# Shaping an antibody against a polyketide synthase dehydratase domain

The target was a polyketide synthase dehydratase domain-containing protein from Xanthomonadaceae.

Target sequence: MTDFTIPADHPCLPGHFPGQPIVPGVVVLDRVLAAIEARYGALGALRMPQVKFLQPLLPEQTARIELQPAADAPDAPPRWRFRVLRDDILIASGEVHPECRASAEAPAG

Starting antibody Fv: VH: EVQLQQSGAELVRAGSSVKMSCKASGYSFTNNNMNWVKQRPGQGLEWIGYIFTDTGKTKYNEKFKGKTTLTVDKSSSTAYMQLRSLTSEDSAVYFCARKYLTDTFVKLIYWGQGTTLTVSS VL: DISMTQGTSSLSARLGDRVTISCRASQDIHDSLNWYQQKPDGTVSLLIYYADNLESGVPSRFSGSGSGTDYSLTISTLEQEDIATYFCQQVVTLPRTFGGGTKLEIK

In silico complex, binder last:
């Protein structure tokens, strides 16, 4: 479980709604990816095939990241379900997958 | 082991107020939020609200916001719910239930035994 | 508010039967669904959290499934002690809301 807070003077906030600053979604997702790497180590490129934002996160509000690792089979690549909560209210959720190594379609096998 | 011990049954007159308690033991009181749930006879469960035991911050179901006040006393590890302006619709069993604040997930693991409130006219 | 509908309020089954209890949300709840058991004496306990996670100490005959708006609780082999009322609850947002409950009886 990883908590984070974006301070009111954070450089991401200018231009994200003057008079009504909102933490940009990409900042929230960067913190999710950082939490995965901090807990599970550097895993190379990661992708987020499904992400939903349900409520805004405001500056100075503390958010909590919940990670649930999963594998479809014992030897499958790891993936994570994530949830970002504020006061136990879901504000964002989704999945994080390792970037699949592109299968070479060239004759080099 | 965590236990939530609720105060005893109450019989009160319509129009009055009641304050019931939920005492936590066997675990740190201040690492959690405390939820309150209403169950009228033969009916389902209705969430009233919760209070963060560290900060006293509250969130209420709007239906109960003018009816209820949630408080905590850290020194006695006790959460309280006050109901005001009682009517027969307030006759129910009231549960306290605890989230494990350091737990990964939002879930109510520990439930008190319930307090039965009967409102007489 | 997110309404939670359990389409069956009462269910009768025989010991050893496979029993499935359904729960439908009025909108996507993103797997943020818990299942609770209330015994006839009024005791409430958590069975399943976040759709498919079995709470510690709960017998392995209980399982949860579903996604989006449609969720299920399954008892693989019904036992006498499973006589209870079962409630789903969404935990995606406030107010928290419960389904109406499904009372399970042994016939």
């Amino acid at each position: 479980m990883t908590d984070f807070t974006i301070p009111a003077d954070h450089p991401c906030l200018p231009g994200h709604f003057p008079g009504q600053p909102i933490v940009p979604g990409v900042v929230v997702l960067d913190r999710v990816l950082a939490a995965i790497e901090a807990r599970y180590g550097a895993l190379g490129a990661l992708r987020m095939p499904q992400v939903k934002f349900l409520q805004p996160l405001l500056p100075e509000q503390t958010a909590r990241i919940e990670l649930q690792p999963a594998a479809d089979a014992p030897d499958a690549p790891p993936r994570w379900r994530f949830r970002v909560l504020r006061d136990d209210i879901l504000i964002a959720s989704g999945e994080v997958h390792p970037e699949c190594r592109a299968s070479a379609e060239a004759p080099a096998g | 082991e965590v236990q939530l011990q609720q105060s005893g049954a109450e019989l009160v007159r319509a129009g009055s107020s009641v304050k019931m308690s939920c005492k936590a033991s066997g675990y740190s009181f201040t690492n959690n939020n405390m939820n309150w749930v209403k169950q009228r006879p033969g009916q389902g469960l209705e969430w009233i609200g919760y209070i963060f035991t560290d900060t006293g911050k509250t969130k209420y179901n709007e239906k109960f916001k003018g009816k209820t006040t949630l408080t905590v006393d850290k020194s006695s590890s006790t959460a309280y719910m006050q109901l005001r302006s009682l009517t027969s619709e307030d006759s129910a069993v009231y549960f306290c239930a605890r989230k494990y604040l350091t737990d990964t997930f939002v879930k109510l693991i520990y439930w008190g035994q319930g307090t039965t409130l009967t409102v007489s006219s | 508010d997110i309404s939670m509908t359990q389409g069956t309020s009462s269910l009768s089954a025989r010991l050893g039967d496979r029993v499935t209890i359904s729960c439908r949300a009025s909108q996507d709840i993103h797997d943020s669904l818990n299942w609770y058991q209330q015994k006839p004496d009024g005791t409430v306990s958590l069975l399943i959290y976040y759709a498919d996670n079995l709470e510690s100490g709960v017998p392995s005959r209980f399982s949860g499934s579903g996604s989006g708006t449609d969720y299920s609780l399954t008892i693989s082999t019904l036992e006498q002690e499973d006589i209870a009322t079962y409630f789903c609850q969404q935990v995606v947002t406030l107010p928290r809301t419960f389904g109406g409950g499904t009372k399970l009886e042994i016939k």

All structures here were modeled, and every effect on binding is a prediction drawn from them rather than a measurement.

## Around the D87–D88 loop

The first candidate combined H:N33H/H:K99Q/L:Y50Q (H: and L: mark the heavy and light chains, each numbered sequentially; target residues have no prefix). H:N33 had hydrogen-bonded to D88, H:K99 had formed a salt bridge with D88 near the like-charged R64, and L:Y50 had rested against E66 and R83. In the model, the combination appeared highly detrimental to binding. No reliable pose emerged, and the three effects could not be separated. The starting design remained the incumbent, the best so far.

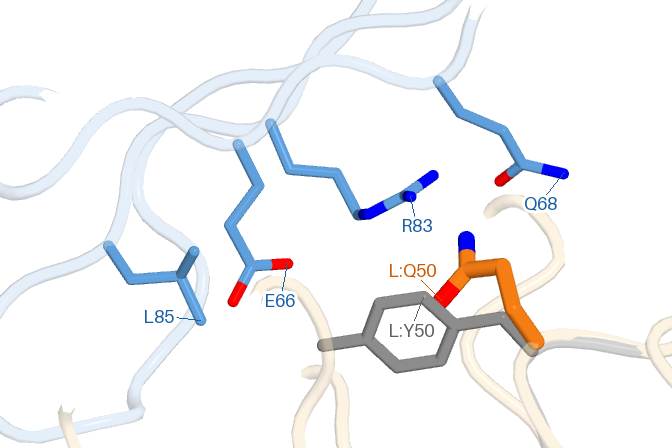
L:Y50Q overlaid on the earlier pose near E66, Q68, R83 and L85, with the old side chain gray, the new one orange and target residues blue. These views use one predicted model apiece and draw its polar contacts as dashes; some don't hold up in repeat predictions, and the text doesn't count them.

H:Y50G removed a CDR-H2 tyrosine that had hydrogen-bonded to the backbone of D87. Predicted affinity stood far below the incumbent's, and the antibody could not be placed with confidence. Glycine probably forfeited both that bond and the ring's support of neighboring residues.

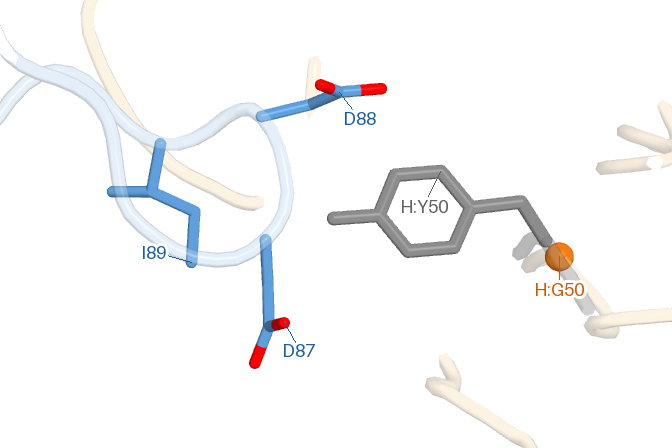
H:Y50G overlaid on the earlier pose beside D87, D88 and I89.

H:T104V exchanged a hydroxyl for a methyl group in CDR-H3, where threonine had only grazed M1 and E66. On this prediction, the replacement would make binding much weaker. The pose became uncertain, which such faint contacts did not explain.

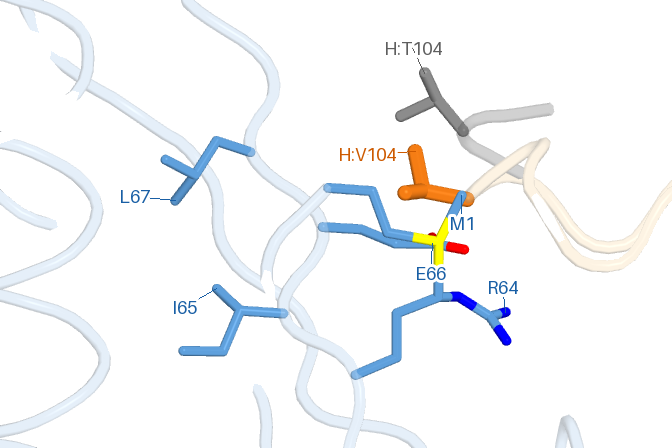
H:T104V overlaid on the earlier pose near M1 and residues R64 to L67.

H:N33T altered the CDR-H1 asparagine that had donated a hydrogen bond to D88. It appeared very harmful to modeled binding and left no dependable pose. Threonine can also donate such a bond, but its shorter side chain may not have reached the carboxylate.

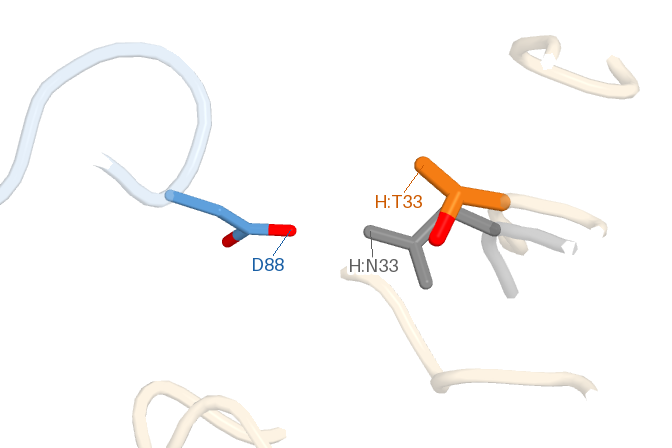
H:N33T near D88.

H:K99L put leucine in place of the CDR-H3 lysine lying against D88 and close to R64. Computed affinity fell far below the incumbent's, with no convincing complex. Losing the salt bridge to D88 presumably outweighed any relief of repulsion from R64.

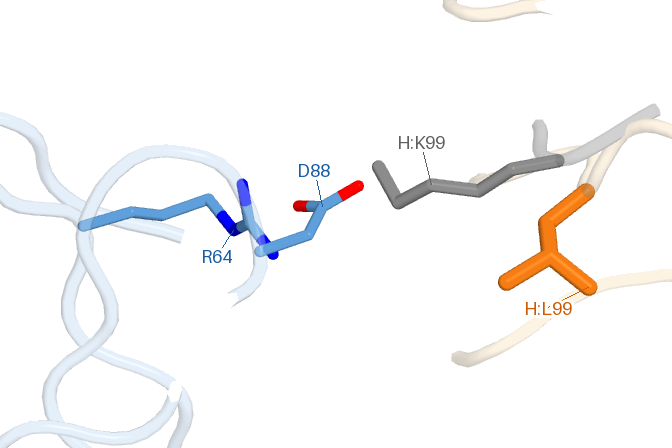
H:K99L overlaid on the earlier pose with R64 and D88.

L:R96Y replaced the CDR-L3 arginine that had hydrogen-bonded to the D88 backbone. The prediction was for much weaker binding, without a trustworthy pose. A neutral ring plausibly suited this acidic loop less well than a flexible, positive side chain.

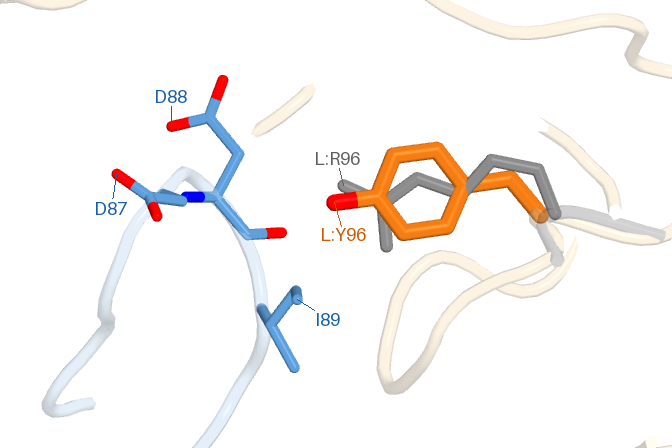
L:R96Y overlaid on the earlier pose beside D87, D88 and I89.

## CDR-L2, CDR-H3 and the strand bearing E66

L:Y50N shortened the CDR-L2 residue that had lain against E66 and R83. It appeared beneficial to predicted binding, and this candidate became the incumbent. Asparagine kept the R83 contact and hydrogen-bonded to E66, although H:K59 lost its packing against D87. A hydrogen-bond donor likely served the glutamate better than packing alone.

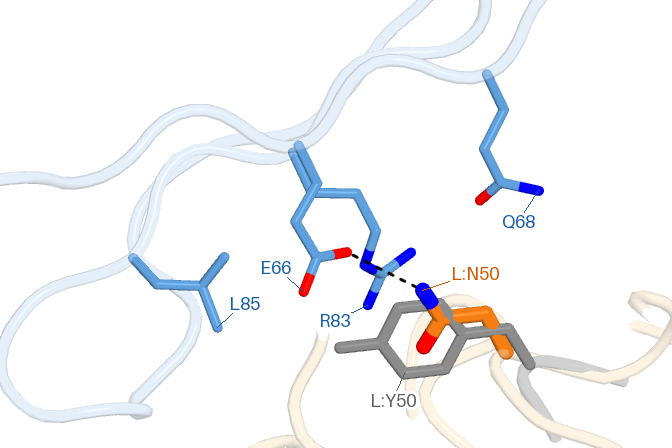
L:Y50N among E66, Q68, R83 and L85.

H:D103L made a CDR-H3 aspartate hydrophobic where it had merely brushed R64. Expected affinity stood far below the incumbent's, and the model settled on no clear pose. That marginal contact offered little explanation, though the loop may have needed a polar residue here.

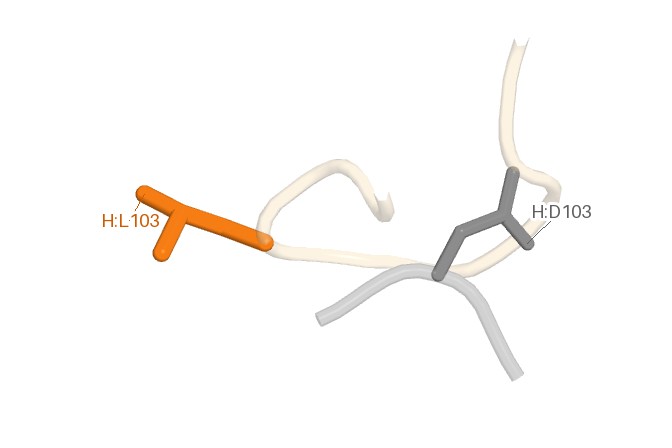
H:D103L overlaid on the earlier pose, with no target residue close enough to draw.

H:K99Q, now alone, neutralized the lysine paired with D88. On this prediction, binding would be much weaker, and the pose was again unresolved. Since polar glutamine fared as poorly as leucine, the positive charge seemed to be what mattered.

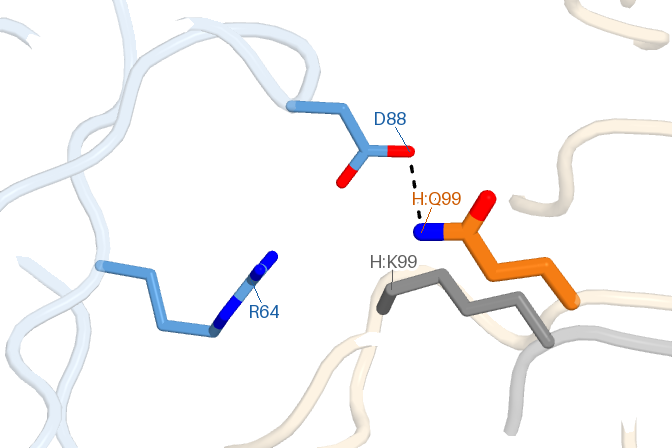
H:K99Q with R64 and D88.

H:L108K introduced a charge at a CDR-H3 position that had made no lasting contact with the target. It appeared favorable for modeled binding and was carried forward. The lysine made no lasting contact either, but the pose shifted. H:K99 gained a salt bridge to E66, H:F105 met L67, and H:K57 packed against D87. Meanwhile H:V106 left D88, L:D28 lost its salt bridge to K52, and L:N50 lost its bond to E66. The benefit was probably indirect, arising from the new seating.

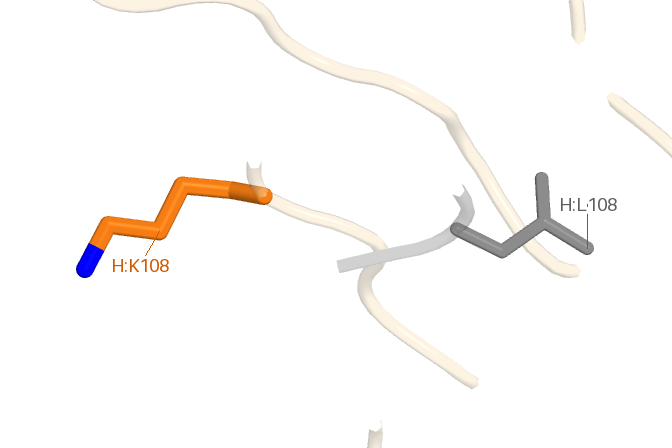
H:L108K with the old binder overlaid on the new pose and no target residue in range.

The next candidate carried H:N31D/L:N50Y/L:N53K. L:N50 had packed against R83, while H:N31 had skimmed R64 and L:N53 had skimmed Q68 and R81. Predicted affinity stood far below the incumbent's, and no pose could be trusted. A lysine near R81 might have been repelled, but no single replacement could be blamed.

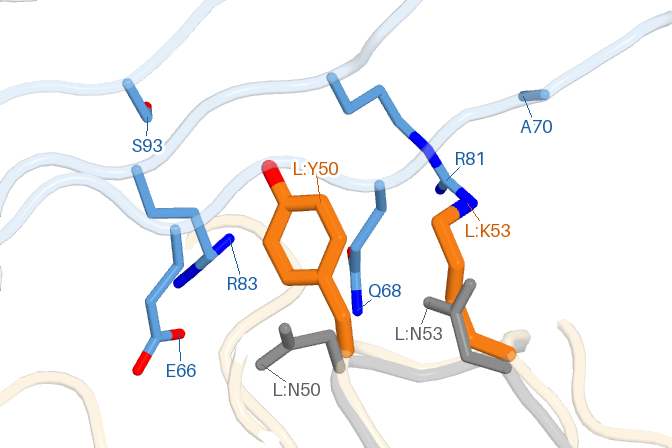
L:N50Y/L:N53K overlaid on the earlier pose near E66, Q68, R81 and R83.

H:V106S placed a small polar residue where valine no longer held the target. On this prediction, it would make binding stronger, and the candidate took over as incumbent. Serine also stayed clear of the target, yet the backbone of H:T102 bonded to R64, H:D103 formed a main-chain hydrogen bond with L67, and H:F105 reached R81. The H:K99–E66 and L:D52–R81 salt bridges disappeared, as did the packing of L:N50 on R83. Serine perhaps let CDR-H3 settle along the target's strand.

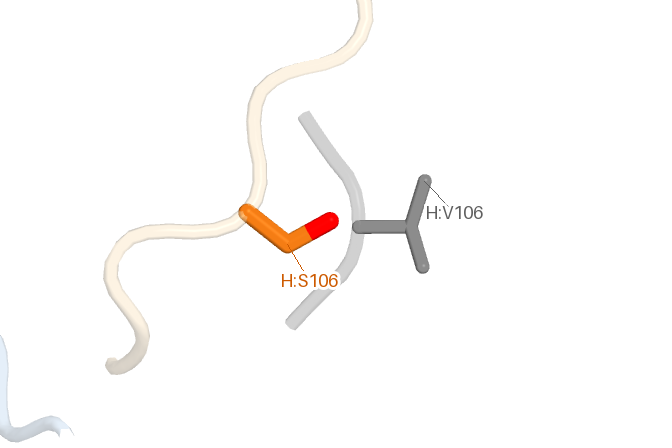
H:V106S with the old binder overlaid on the new pose and no target residue nearby.

## CDR-L3 and the partners of D88

L:R96Y was tried again, now that the arginine made a salt bridge with D88 as well as the backbone hydrogen bond. It appeared detrimental to computed binding. Tyrosine kept the hydrogen bond but could not pair charges, which was the likely cost. Hydrogen bonds from L:H30 to R83, L:V92 to L90 and L:T93 to Q55 also vanished, and H:K107 came near the like-charged R83.

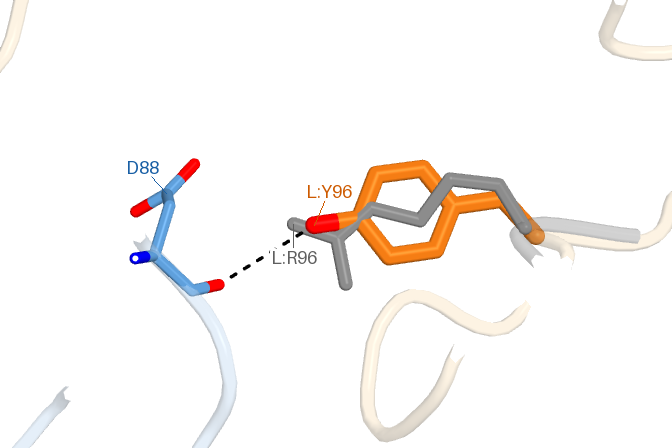
L:R96Y beside D88.

H:N33Q/L:N50Y/L:T93G changed residues that had, respectively, hydrogen-bonded to D88, grazed R83 and hydrogen-bonded to Q55. Predicted affinity stood above the incumbent's, and all three were kept. Glutamine preserved the D88 bond and added packing there, while H:K99 lost its own packing against D88. The restored tyrosine lay against R83 and hydrogen-bonded to both it and E66, and L:N53 bonded to Q68. Glycine gave up Q55 and only brushed I89. The longer side chains may have fitted the shifted pose better, though none was tested alone.

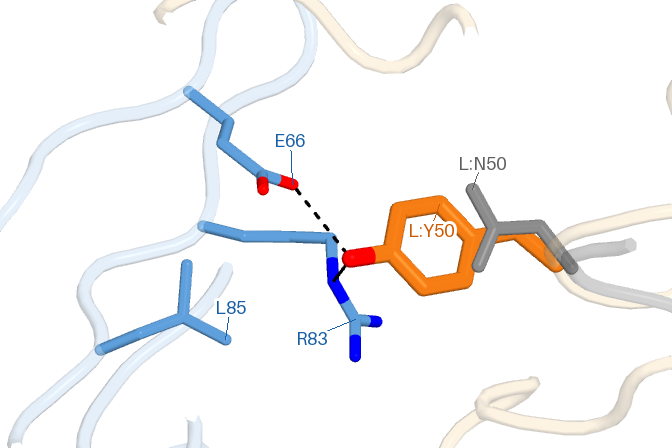
L:N50Y with E66, R83 and L85.

## CDR-L1 and CDR-H3 along the target's strands

L:S32D put an acid in place of a CDR-L1 serine that had hydrogen-bonded to R83. On this prediction, it would make binding weaker. A salt bridge to R83 did form, and H:K107 was no longer close to R64, but the backbone hydrogen bond between L:H30 and R83 was lost. The new charge pair may not have repaid that loss and the cost of stripping water from a carboxylate.

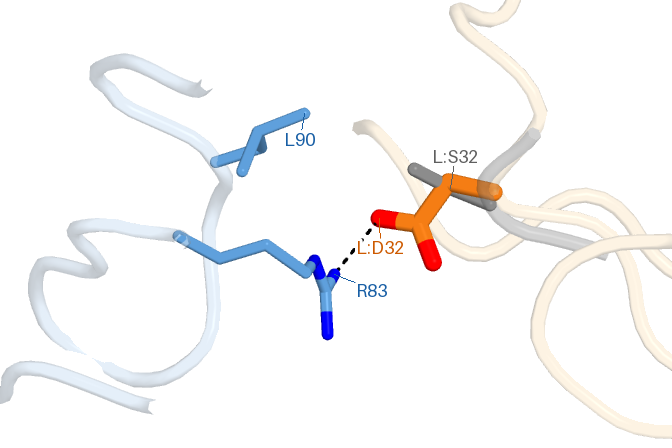
L:S32D beside R83 and L90.

H:T104S/H:F105W/L:H30V touched two loops. H:T104 had grazed R39, E66 and L67; H:F105 had nestled among E66, L67, Q68, R81, F82 and R83; and L:H30 had contacted L54 and made a backbone bond to R83. The set appeared unfavorable for modeled binding. Those contacts all survived, tryptophan added a hydrogen bond to the E66 backbone, and valine added packing against L90, so the contacts did not account for the decline.

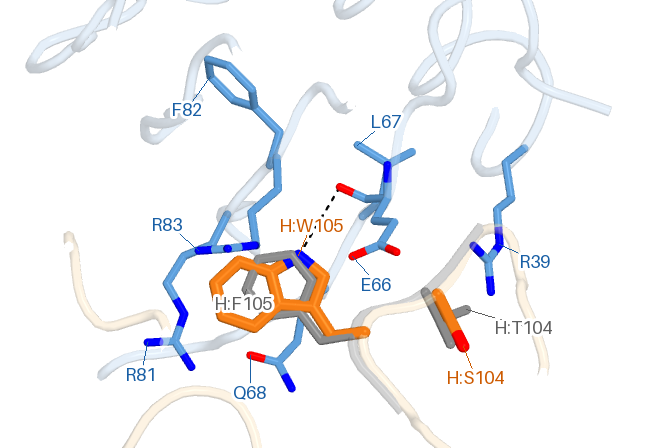
H:F105W/H:T104S near R39, E66 to Q68, and R81 to R83.

L:D28G removed a CDR-L1 aspartate that by now only skirted K52. Expected affinity stood far below the incumbent's, with no credible pose. So slight a contact could hardly explain this, though glycine might have loosened the loop.

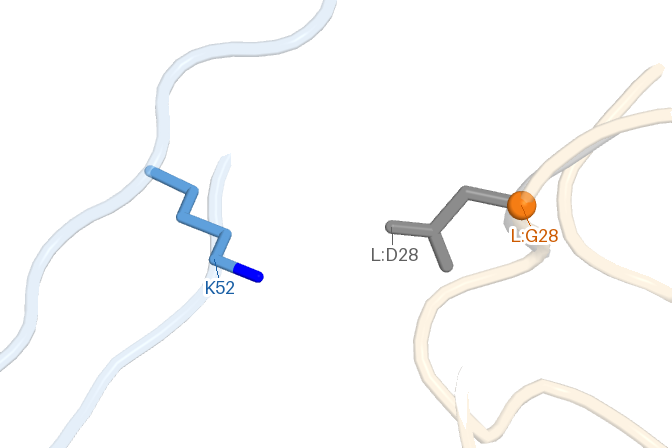
L:D28G overlaid on the earlier pose near K52.

H:L101I moved the branch point of a CDR-H3 side chain that had leaned on R64. On this prediction, binding would be about the same, and the incumbent stayed. Isoleucine leaned on R64 too, suggesting that either aliphatic shape would serve.

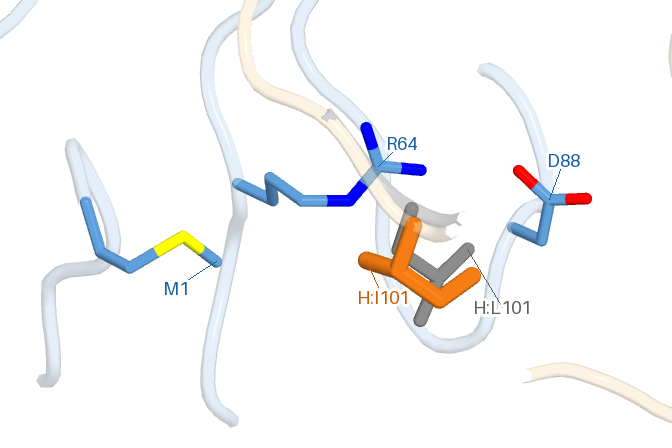
H:L101I near M1, R64 and D88.

## What this target wants from a binder

The best design carried H:N33Q/H:V106S/H:L108K/L:T93G, with L:Y50 back to its original identity. It was predicted to bind far better than the start, through a confidently modeled interface.

Final antibody Fv: VH: EVQLQQSGAELVRAGSSVKMSCKASGYSFTNNQMNWVKQRPGQGLEWIGYIFTDTGKTKYNEKFKGKTTLTVDKSSSTAYMQLRSLTSEDSAVYFCARKYLTDTFSKKIYWGQGTTLTVSS VL: DISMTQGTSSLSARLGDRVTISCRASQDIHDSLNWYQQKPDGTVSLLIYYADNLESGVPSRFSGSGSGTDYSLTISTLEQEDIATYFCQQVVGLPRTFGGGTKLEIK

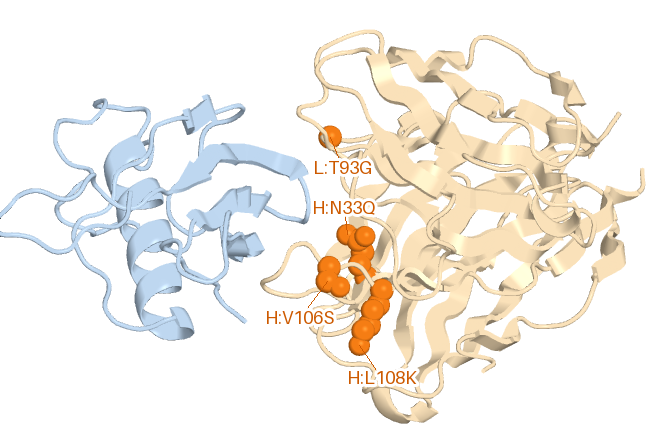
The final complex, with the target pale blue, the binder pale orange and side chains that differ from the start as orange spheres.

The predictions favored surrounding the acidic D87–D88 loop with positive charges and hydrogen-bond donors. H:K99, L:R96 and an amide at H:33 held D88, while H:K57, H:K59, H:Y50 and H:F52 held D87.

Along the strands, the favored design laid H:F105 across E66–Q68 and R81–R83 and an aliphatic H:101 against R64. H:D103 bonded to T2, R39 and the L67 backbone, and H:K107 paired with E66. Neutral hydrogen-bonding residues suited L:32 and L:50 beside R83, with tyrosine or asparagine at L:50 depending on context. L:H30, L:V92 and L:L94 covered the hydrophobic L54, L90 and I89. Polar residues were favored at H:106 and H:108, apparently through indirect effects.

The predictions argued against neutralizing H:K99 or L:R96, substituting threonine for H:N33, stripping away H:Y50, or adding an acid at L:32. They also discouraged hydrophobic replacements at H:103 and H:104 and glycine at L:28, even though those positions had scarcely met the target when they were changed.